# Side-chain edits in a minibinder against a DUF3127 domain-containing protein

Target, a DUF3127 domain-containing protein: MEVKGKLVKMLKLETGVSKSGKEWKKQTVVVDNGEEFNNLIAISAFGEDKIKDLNKLQEGMTVSILCNVYSREYKGKYYHNIDGYWFTQKAENEDFVTSDSNENDLPF

Starting design, an 83-residue minibinder: DNASGFYLSPADITFLIMVARDALDEYRRQPGRITLSELARELARDFTYIFGVPITVELSRRRVRFYVNGDLVLEHRFDDDNQ

The two are predicted to dock like this:
Amino acid sequence: MEVKGKLVKMLKLETGVSKSGKEWKKQTVVVDNGEEFNNLIAISAFGEDKIKDLNKLQEGMTVSILCNVYSREYKGKYYHNIDGYWFTQKAENEDFVTSDSNENDLPF
Amino acid sequence: DNASGFYLSPADITFLIMVARDALDEYRRQPGRITLSELARELARDFTYIFGVPITVELSRRRVRFYVNGDLVLEHRFDDDNQ
């Protein structure tokens, strides 16, 4: 499942520590997909490698993130996840004017 | 979830944290209804059945710890409600 839009927020890194030496890391980002409402999608990156790739992106960038979307049930309630596994910066001029701001798409 | 020893997958970690957060939110809404000790025992019982290994849970108002066979495998703080 692909999520496209503007990366509007990078949340703080979450970490866990185990005495057996096993550690986990998770970082969540929020993407604005440009819809009028229900437009914010929180996407989590798990593990050091995925977080490193995620941090190649910055707030304000247009991004495309491939996600696994799934749920797990507990006591009749469903707990949903959106896990990012491929992180790409999109070209800003795909749908936008360039930095010169004299693009002729302004009449449209 | 391998046969070579128990570890928590990313999905397992996220699930445990989300359930614990929801349980603590419910506890805060009605604190006289359930003690933290009673809640921790309920989660431990339920997760032991779900994961098929002995799980122990420690709760405070803003922290959860999960133990598998006595080993700490997951600790999470809820100091920021951004989850």

The site lies mainly on target strands, where the aromatic residues Trp24, Phe46, Tyr70, Tyr74 and Tyr79 sit near the basic Arg72, Lys75 and Lys77. The binder meets it with two helices and its third strand. Below, edited residues belong to the binder, and their contact partners to the target. All structures and outcomes are model predictions, untested by experiment.

## Variant 1

The edits p.Pro10Ile and p.Asp22Trp fall in helix 1, where Pro10 rests against Phe46 and Asp22 bonds to Lys77 and Tyr79. The variant comes out far behind the starting design in the prediction. No reliable binding arrangement emerges. Tryptophan cannot replace the salt bridge to Lys77, though either edit could be responsible.

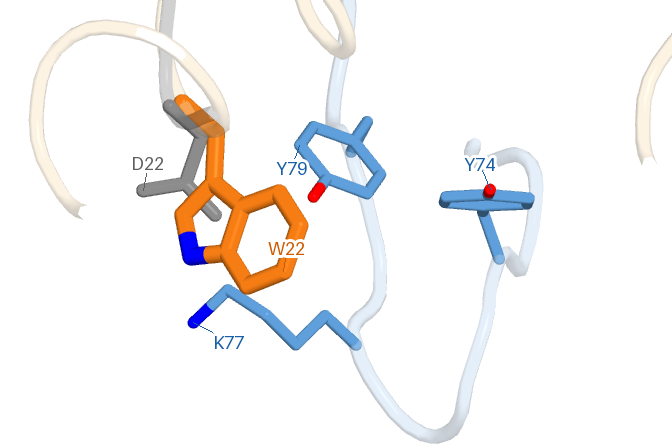
The edit p.Asp22Trp near Tyr74, Lys77 and Tyr79, with the old side chain gray, the new one orange and target residues blue. In every panel, a dashed line is a polar contact in that particular model; the discussion ignores those that don't recur across predictions.

## Variant 2

Here p.Ala11Leu, p.Asp46Ser and p.Glu75Asp are combined. Ala11 touches Tyr70, Asp46 in helix 2 bonds to Tyr74 and Lys75, and Glu75 in strand 3 grazes Gly16, Val17 and Trp24. The prediction puts this far behind, with its placement uncertain. Serine forfeits a salt bridge, and leucine may crowd Tyr70.

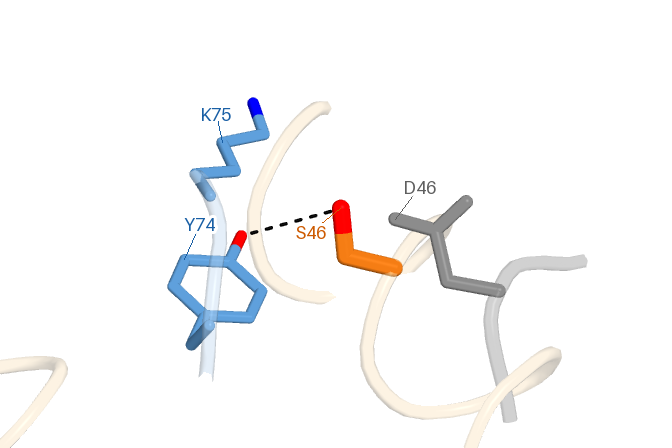
The edit p.Asp46Ser beside target Tyr74 and Lys75.

## Variant 3

The edits are p.Met18Gln, p.Leu43Ile and p.His76Lys. Met18 contacts Tyr79, Leu43 contacts Tyr74, and His76 brushes Glu14 and Trp24. This variant comes out ahead and becomes the current lead. Gln18 adds hydrogen bonds to Asn81 and the His80 backbone, while Lys76 pairs with Glu14 and lies against Trp24. These gains plausibly outweigh Ile43's lighter contact with Tyr74.

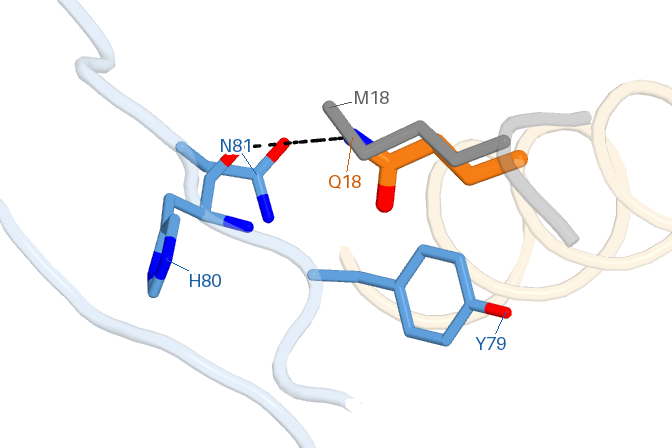
The edit p.Met18Gln with target Tyr79, His80 and Asn81.

## Variant 4

Helix 1 receives p.Pro10Glu, p.Asp12Asn and p.Asp22Glu, at residues touching Phe46, Arg72, and Lys77 with Tyr79, respectively. The result falls behind in the prediction. Glu10 gains a salt bridge to Lys50, but Asn12 trades its bridge to Arg72 for a hydrogen bond, and Glu22 loses the hydrogen bond to Tyr79. The original aspartates may fit better.

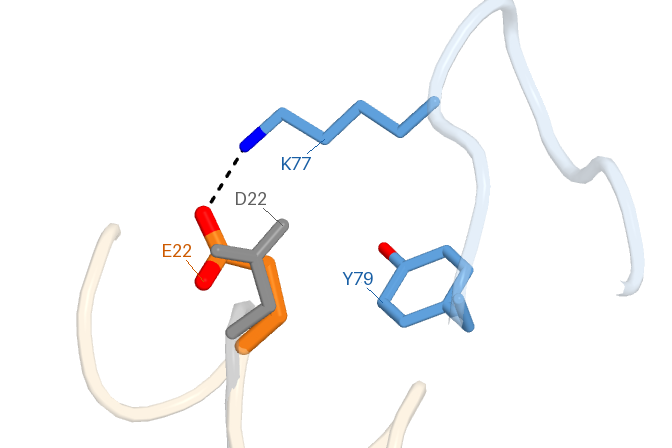
The edit p.Asp22Glu beside target Lys77 and Tyr79.

## Variant 5

With p.Phe15Arg and p.Asp46Glu, two neighbours of target Tyr74 change. Phe15 also touches Arg72 and Glu73, and Asp46 pairs with Lys75. The variant comes out far behind and cannot be placed reliably. Arginine may be repelled by Arg72, and the longer glutamate may overshoot its partners.

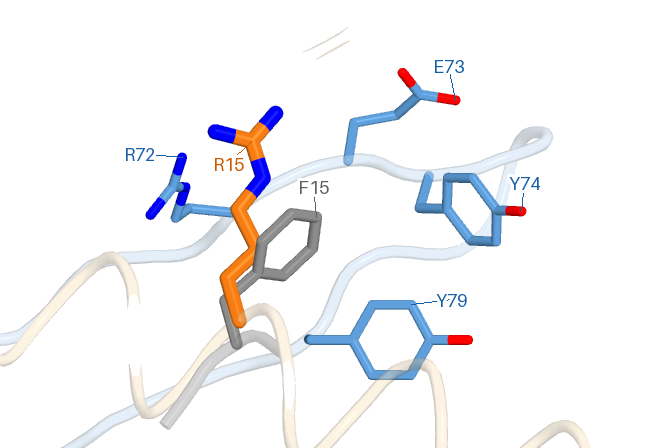
The edit p.Phe15Arg, overlaid on the earlier pose, with target Arg72, Glu73, Tyr74 and Tyr79.

## Variant 6

The edit p.Val19Ile enlarges a residue touching Tyr74 and Tyr79, while p.Lys76Tyr replaces the partner of Glu14 and Trp24. In the prediction, the pair comes out behind. Ile19 keeps both tyrosines, but Tyr76 finds no stable partner. The binder shifts, and helix 1 loses contacts with Tyr70, Phe46 and Trp24, perhaps because the lysine helped position it.

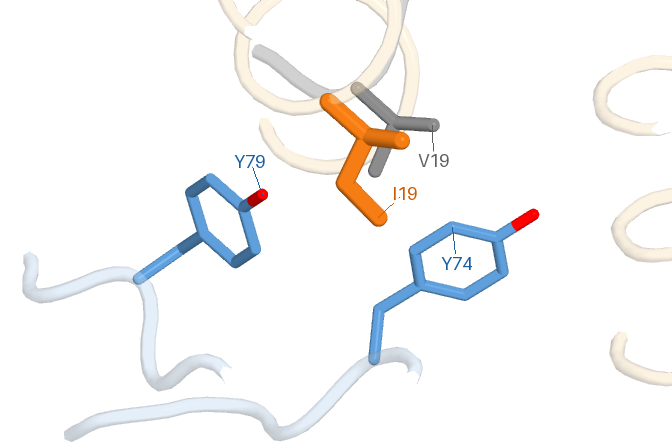
The edit p.Val19Ile with target Tyr74 and Tyr79.

## Variant 7

Next, p.Val19Ile, against the same tyrosines, accompanies p.Asp71Glu, at a strand 3 residue without lasting contacts. This comes out ahead and is carried forward. Ile19 retains its partners, and the longer Glu71 reaches Lys19. Either may help, and the result points to Tyr76 as the likelier problem in variant 6.

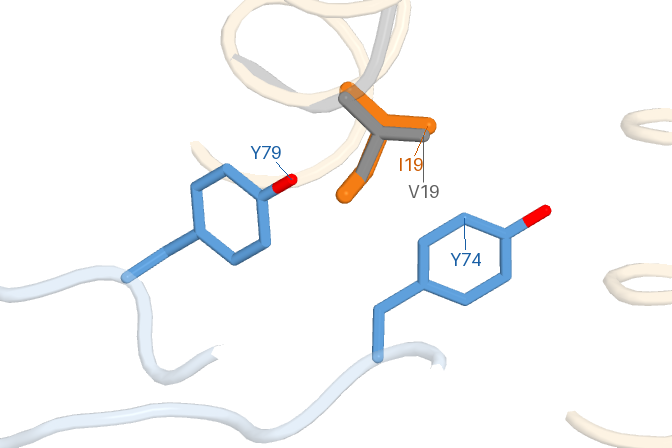
The edit p.Val19Ile alongside target Tyr74 and Tyr79.

## Variant 8

The edit p.Asp1Trp changes the free amino terminus, and p.Phe15Ile replaces the ring touching Arg72, Tyr74 and Tyr79. The prediction leaves this variant far behind the current lead. Its position on the target is unresolved, possibly because branched isoleucine cannot cover the same surface as a flat ring.

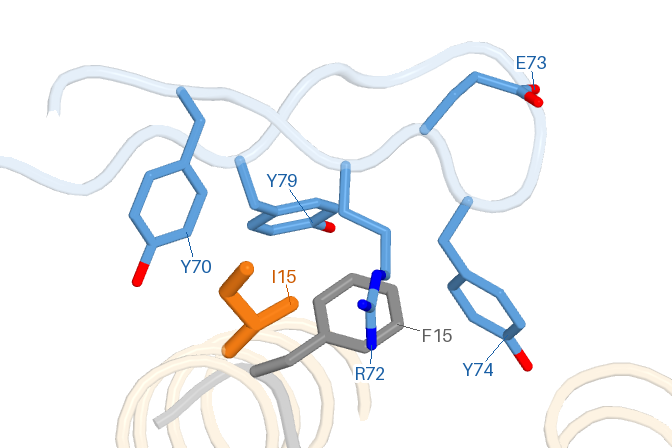
The edit p.Phe15Ile among target Tyr70, Arg72, Glu73, Tyr74 and Tyr79.

## Variant 9

Here p.Ile55Met alters a strand 1 residue with no persistent contact, and p.Gln83Arg alters the final residue, which skims Glu14. The variant comes out ahead and becomes the current lead. Met55 stays off the target, while Arg83 lies against Lys12 despite their like charges. These contacts do not readily explain the gain.

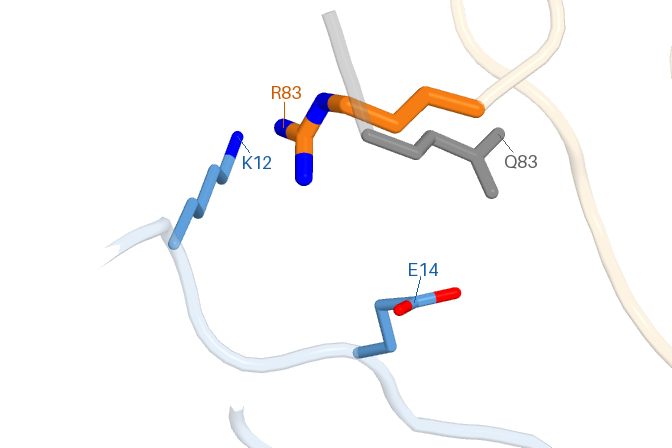
The edit p.Gln83Arg near target Lys12 and Glu14.

## Variant 10

The edit p.Gly5Asn, at a loop residue lacking stable contacts, joins p.Lys76Tyr, at the partner of Glu14 and Trp24. Together they come out far behind. Neither new residue engages the target, and contacts elsewhere with Lys19, Tyr70 and Phe46 disappear. Losing the lysine's salt bridge may loosen the wider interface.

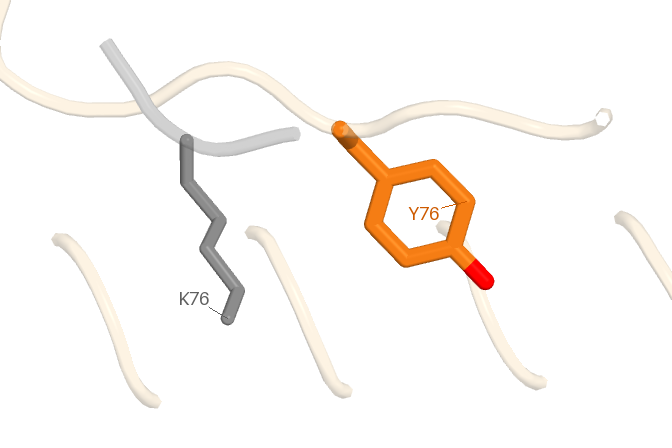
The edit p.Lys76Tyr, with the old binder overlaid on the new pose and no target residue near enough to draw.

## Variant 11

Helix 1 takes p.Ala11Leu, p.Phe15Met and p.Gln18Phe. Ala11 meets Tyr70 and Arg72, Phe15 spans Arg72 to Tyr74 plus Tyr79, and Gln18 touches Tyr79. The variant lands far behind in the prediction, without a dependable pose. Added bulk at 11 and 18, or the missing ring at 15, could spoil the fit.

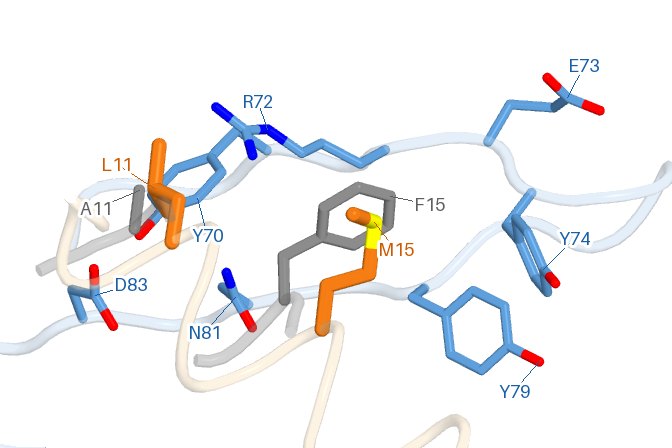
The edits p.Phe15Met and p.Ala11Leu with target Tyr70, Arg72, Glu73, Tyr74, Tyr79, Asn81 and Asp83.

## Variant 12

The edit p.Phe47Gly removes a helix 2 side chain touching Tyr74, and p.Lys76Tyr again replaces the residue meeting Glu14 and Trp24. This comes out far behind. Tyr76 now touches Trp24 and hydrogen-bonds to Glu14, but offers no charge pairing. Gly47 loses Tyr74 and may also destabilize its helix.

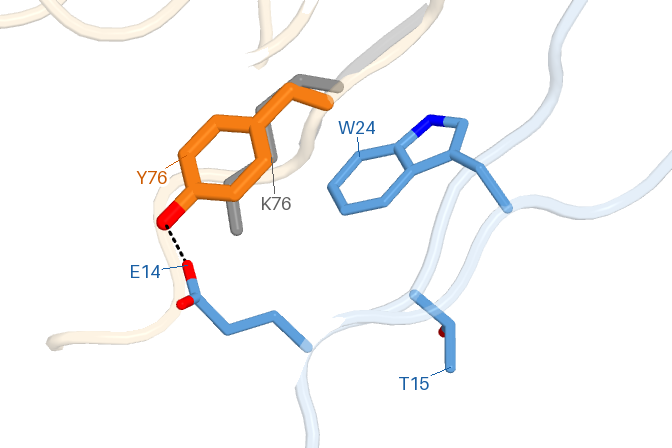
The edit p.Lys76Tyr with target Glu14, Thr15 and Trp24.

## Variant 13

Strand 3 receives p.Leu72Val and p.Glu75Asp. Both original residues touch Val17, and Glu75 also makes backbone hydrogen bonds with Val17 and Trp24. The prediction places the variant behind. Val72 only grazes Ser18 to Ser20, Asp75 keeps just the Val17 bond, and binder Val73 loses its backbone bond to Lys19. Shorter side chains seem to loosen the strand pairing.

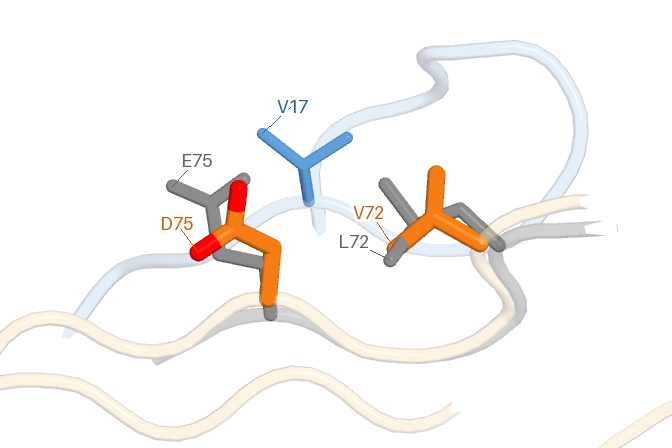
The edits p.Glu75Asp and p.Leu72Val beside target Val17.

## Variant 14

The edit p.Thr14Ser trims a residue lightly touching Lys26, Phe46 and Asn81, while p.Gln30Arg changes a loop residue without regular contacts. The variant comes out about level, and the current lead stays. Ser14 still brushes Lys26 and Asn81, and Arg30 finds no partner. Binder Arg83 leaves Lys12, suggesting that contact matters little.

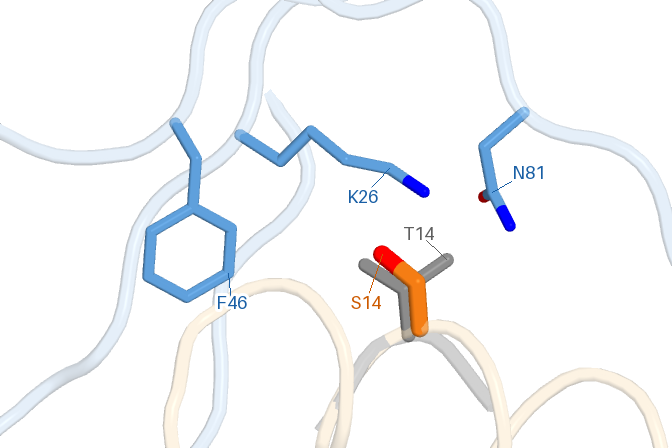
The edit p.Thr14Ser near target Lys26, Phe46 and Asn81.

## Variant 15

The edits are p.Phe15Leu, p.Glu75Leu and p.Lys76Phe. Phe15 touches Arg72, Glu73, Tyr74 and Tyr79; Glu75 meets Val17 and Trp24; Lys76 meets Glu14 and Trp24. The combination comes out far behind. Leu75 preserves its contacts, but Leu15 loses Glu73 and Tyr74, and Phe76 keeps only Trp24. Binder Phe47 also leaves Tyr74. The lost ring and charge are the likelier causes.

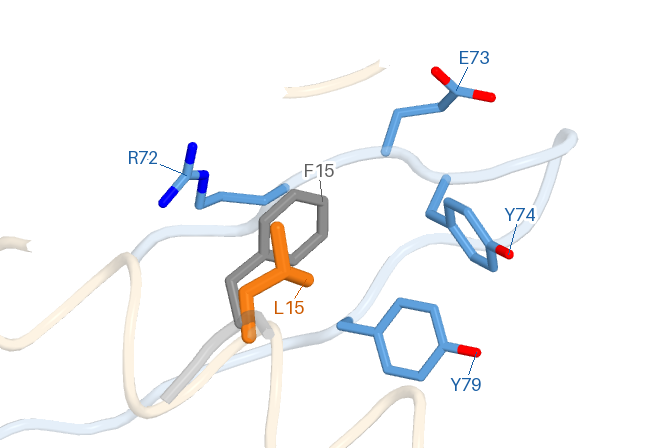
The edit p.Phe15Leu with target Arg72, Glu73, Tyr74 and Tyr79.

## Variant 16

Three starting residues return through p.Gln18Met, p.Ile19Val and p.Arg83Gln. Gln18 touches Tyr79, Ile19 touches Tyr74 and Tyr79, and Arg83 touches Lys12. In the prediction this falls behind. Met18 and Val19 keep their partners, but Gln83 has none, and packing elsewhere against Glu73 and Val17 is lost. The reversions probably loosen the fit, though their shares cannot be separated.

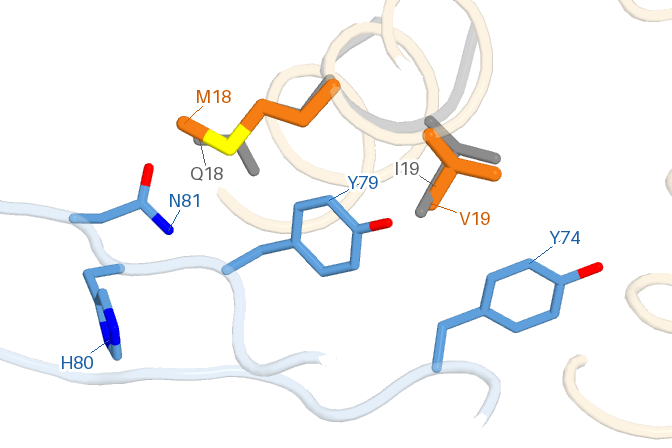
The edits p.Gln18Met and p.Ile19Val with target Tyr74, Tyr79, His80 and Asn81.

## The final design and what the target favors

Variant 9 is the best overall, far ahead of the start in the prediction and with a confidently modelled interface. It carries p.Met18Gln, p.Val19Ile, p.Leu43Ile, p.Ile55Met, p.Asp71Glu, p.His76Lys and p.Gln83Arg.

Final sequence: DNASGFYLSPADITFLIQIARDALDEYRRQPGRITLSELAREIARDFTYIFGVPMTVELSRRRVRFYVNGELVLEKRFDDDNR

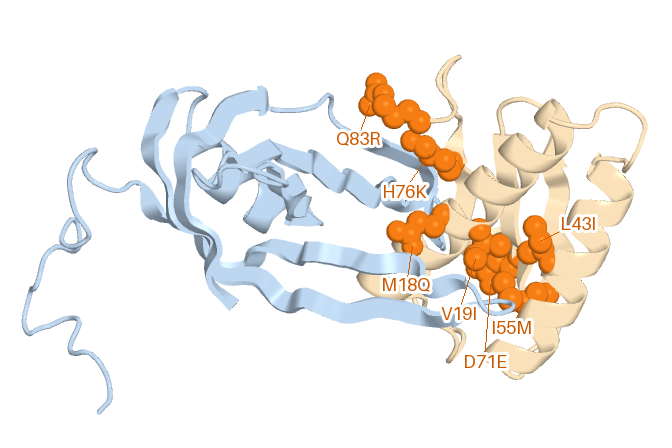
The final complex, with the target pale blue, the binder pale orange and side chains differing from the start as orange spheres.

Because edits always come in groups, preferences at single positions are inferences. The predictions favor a hydrophobic surface against target Tyr74 and Tyr79, centered on binder Phe15 and supported by Ile19, Phe47 and Ile50. Small Ala11 suits target Tyr70, while binder Pro10, Ile13, Ile17 and Leu74 cover target Phe46 and Trp24. Around these, binder Asp12, Asp22 and Asp46 pair with target Arg72, Lys77 and Lys75, respectively.

Along strand 3, the predictions favor backbone bonds to target Val17 and Lys19, with side chains at binder 72 and 75 long enough to pack against Val17. Binder Lys76 offers both a charge for target Glu14 and an aliphatic stem for Trp24.

The changes to avoid are those seen only in variants that come out behind: replacing binder Phe15, Phe47 or the three aspartates, enlarging Ala11, shortening Leu72 or Glu75, and putting an aromatic ring in place of Lys76.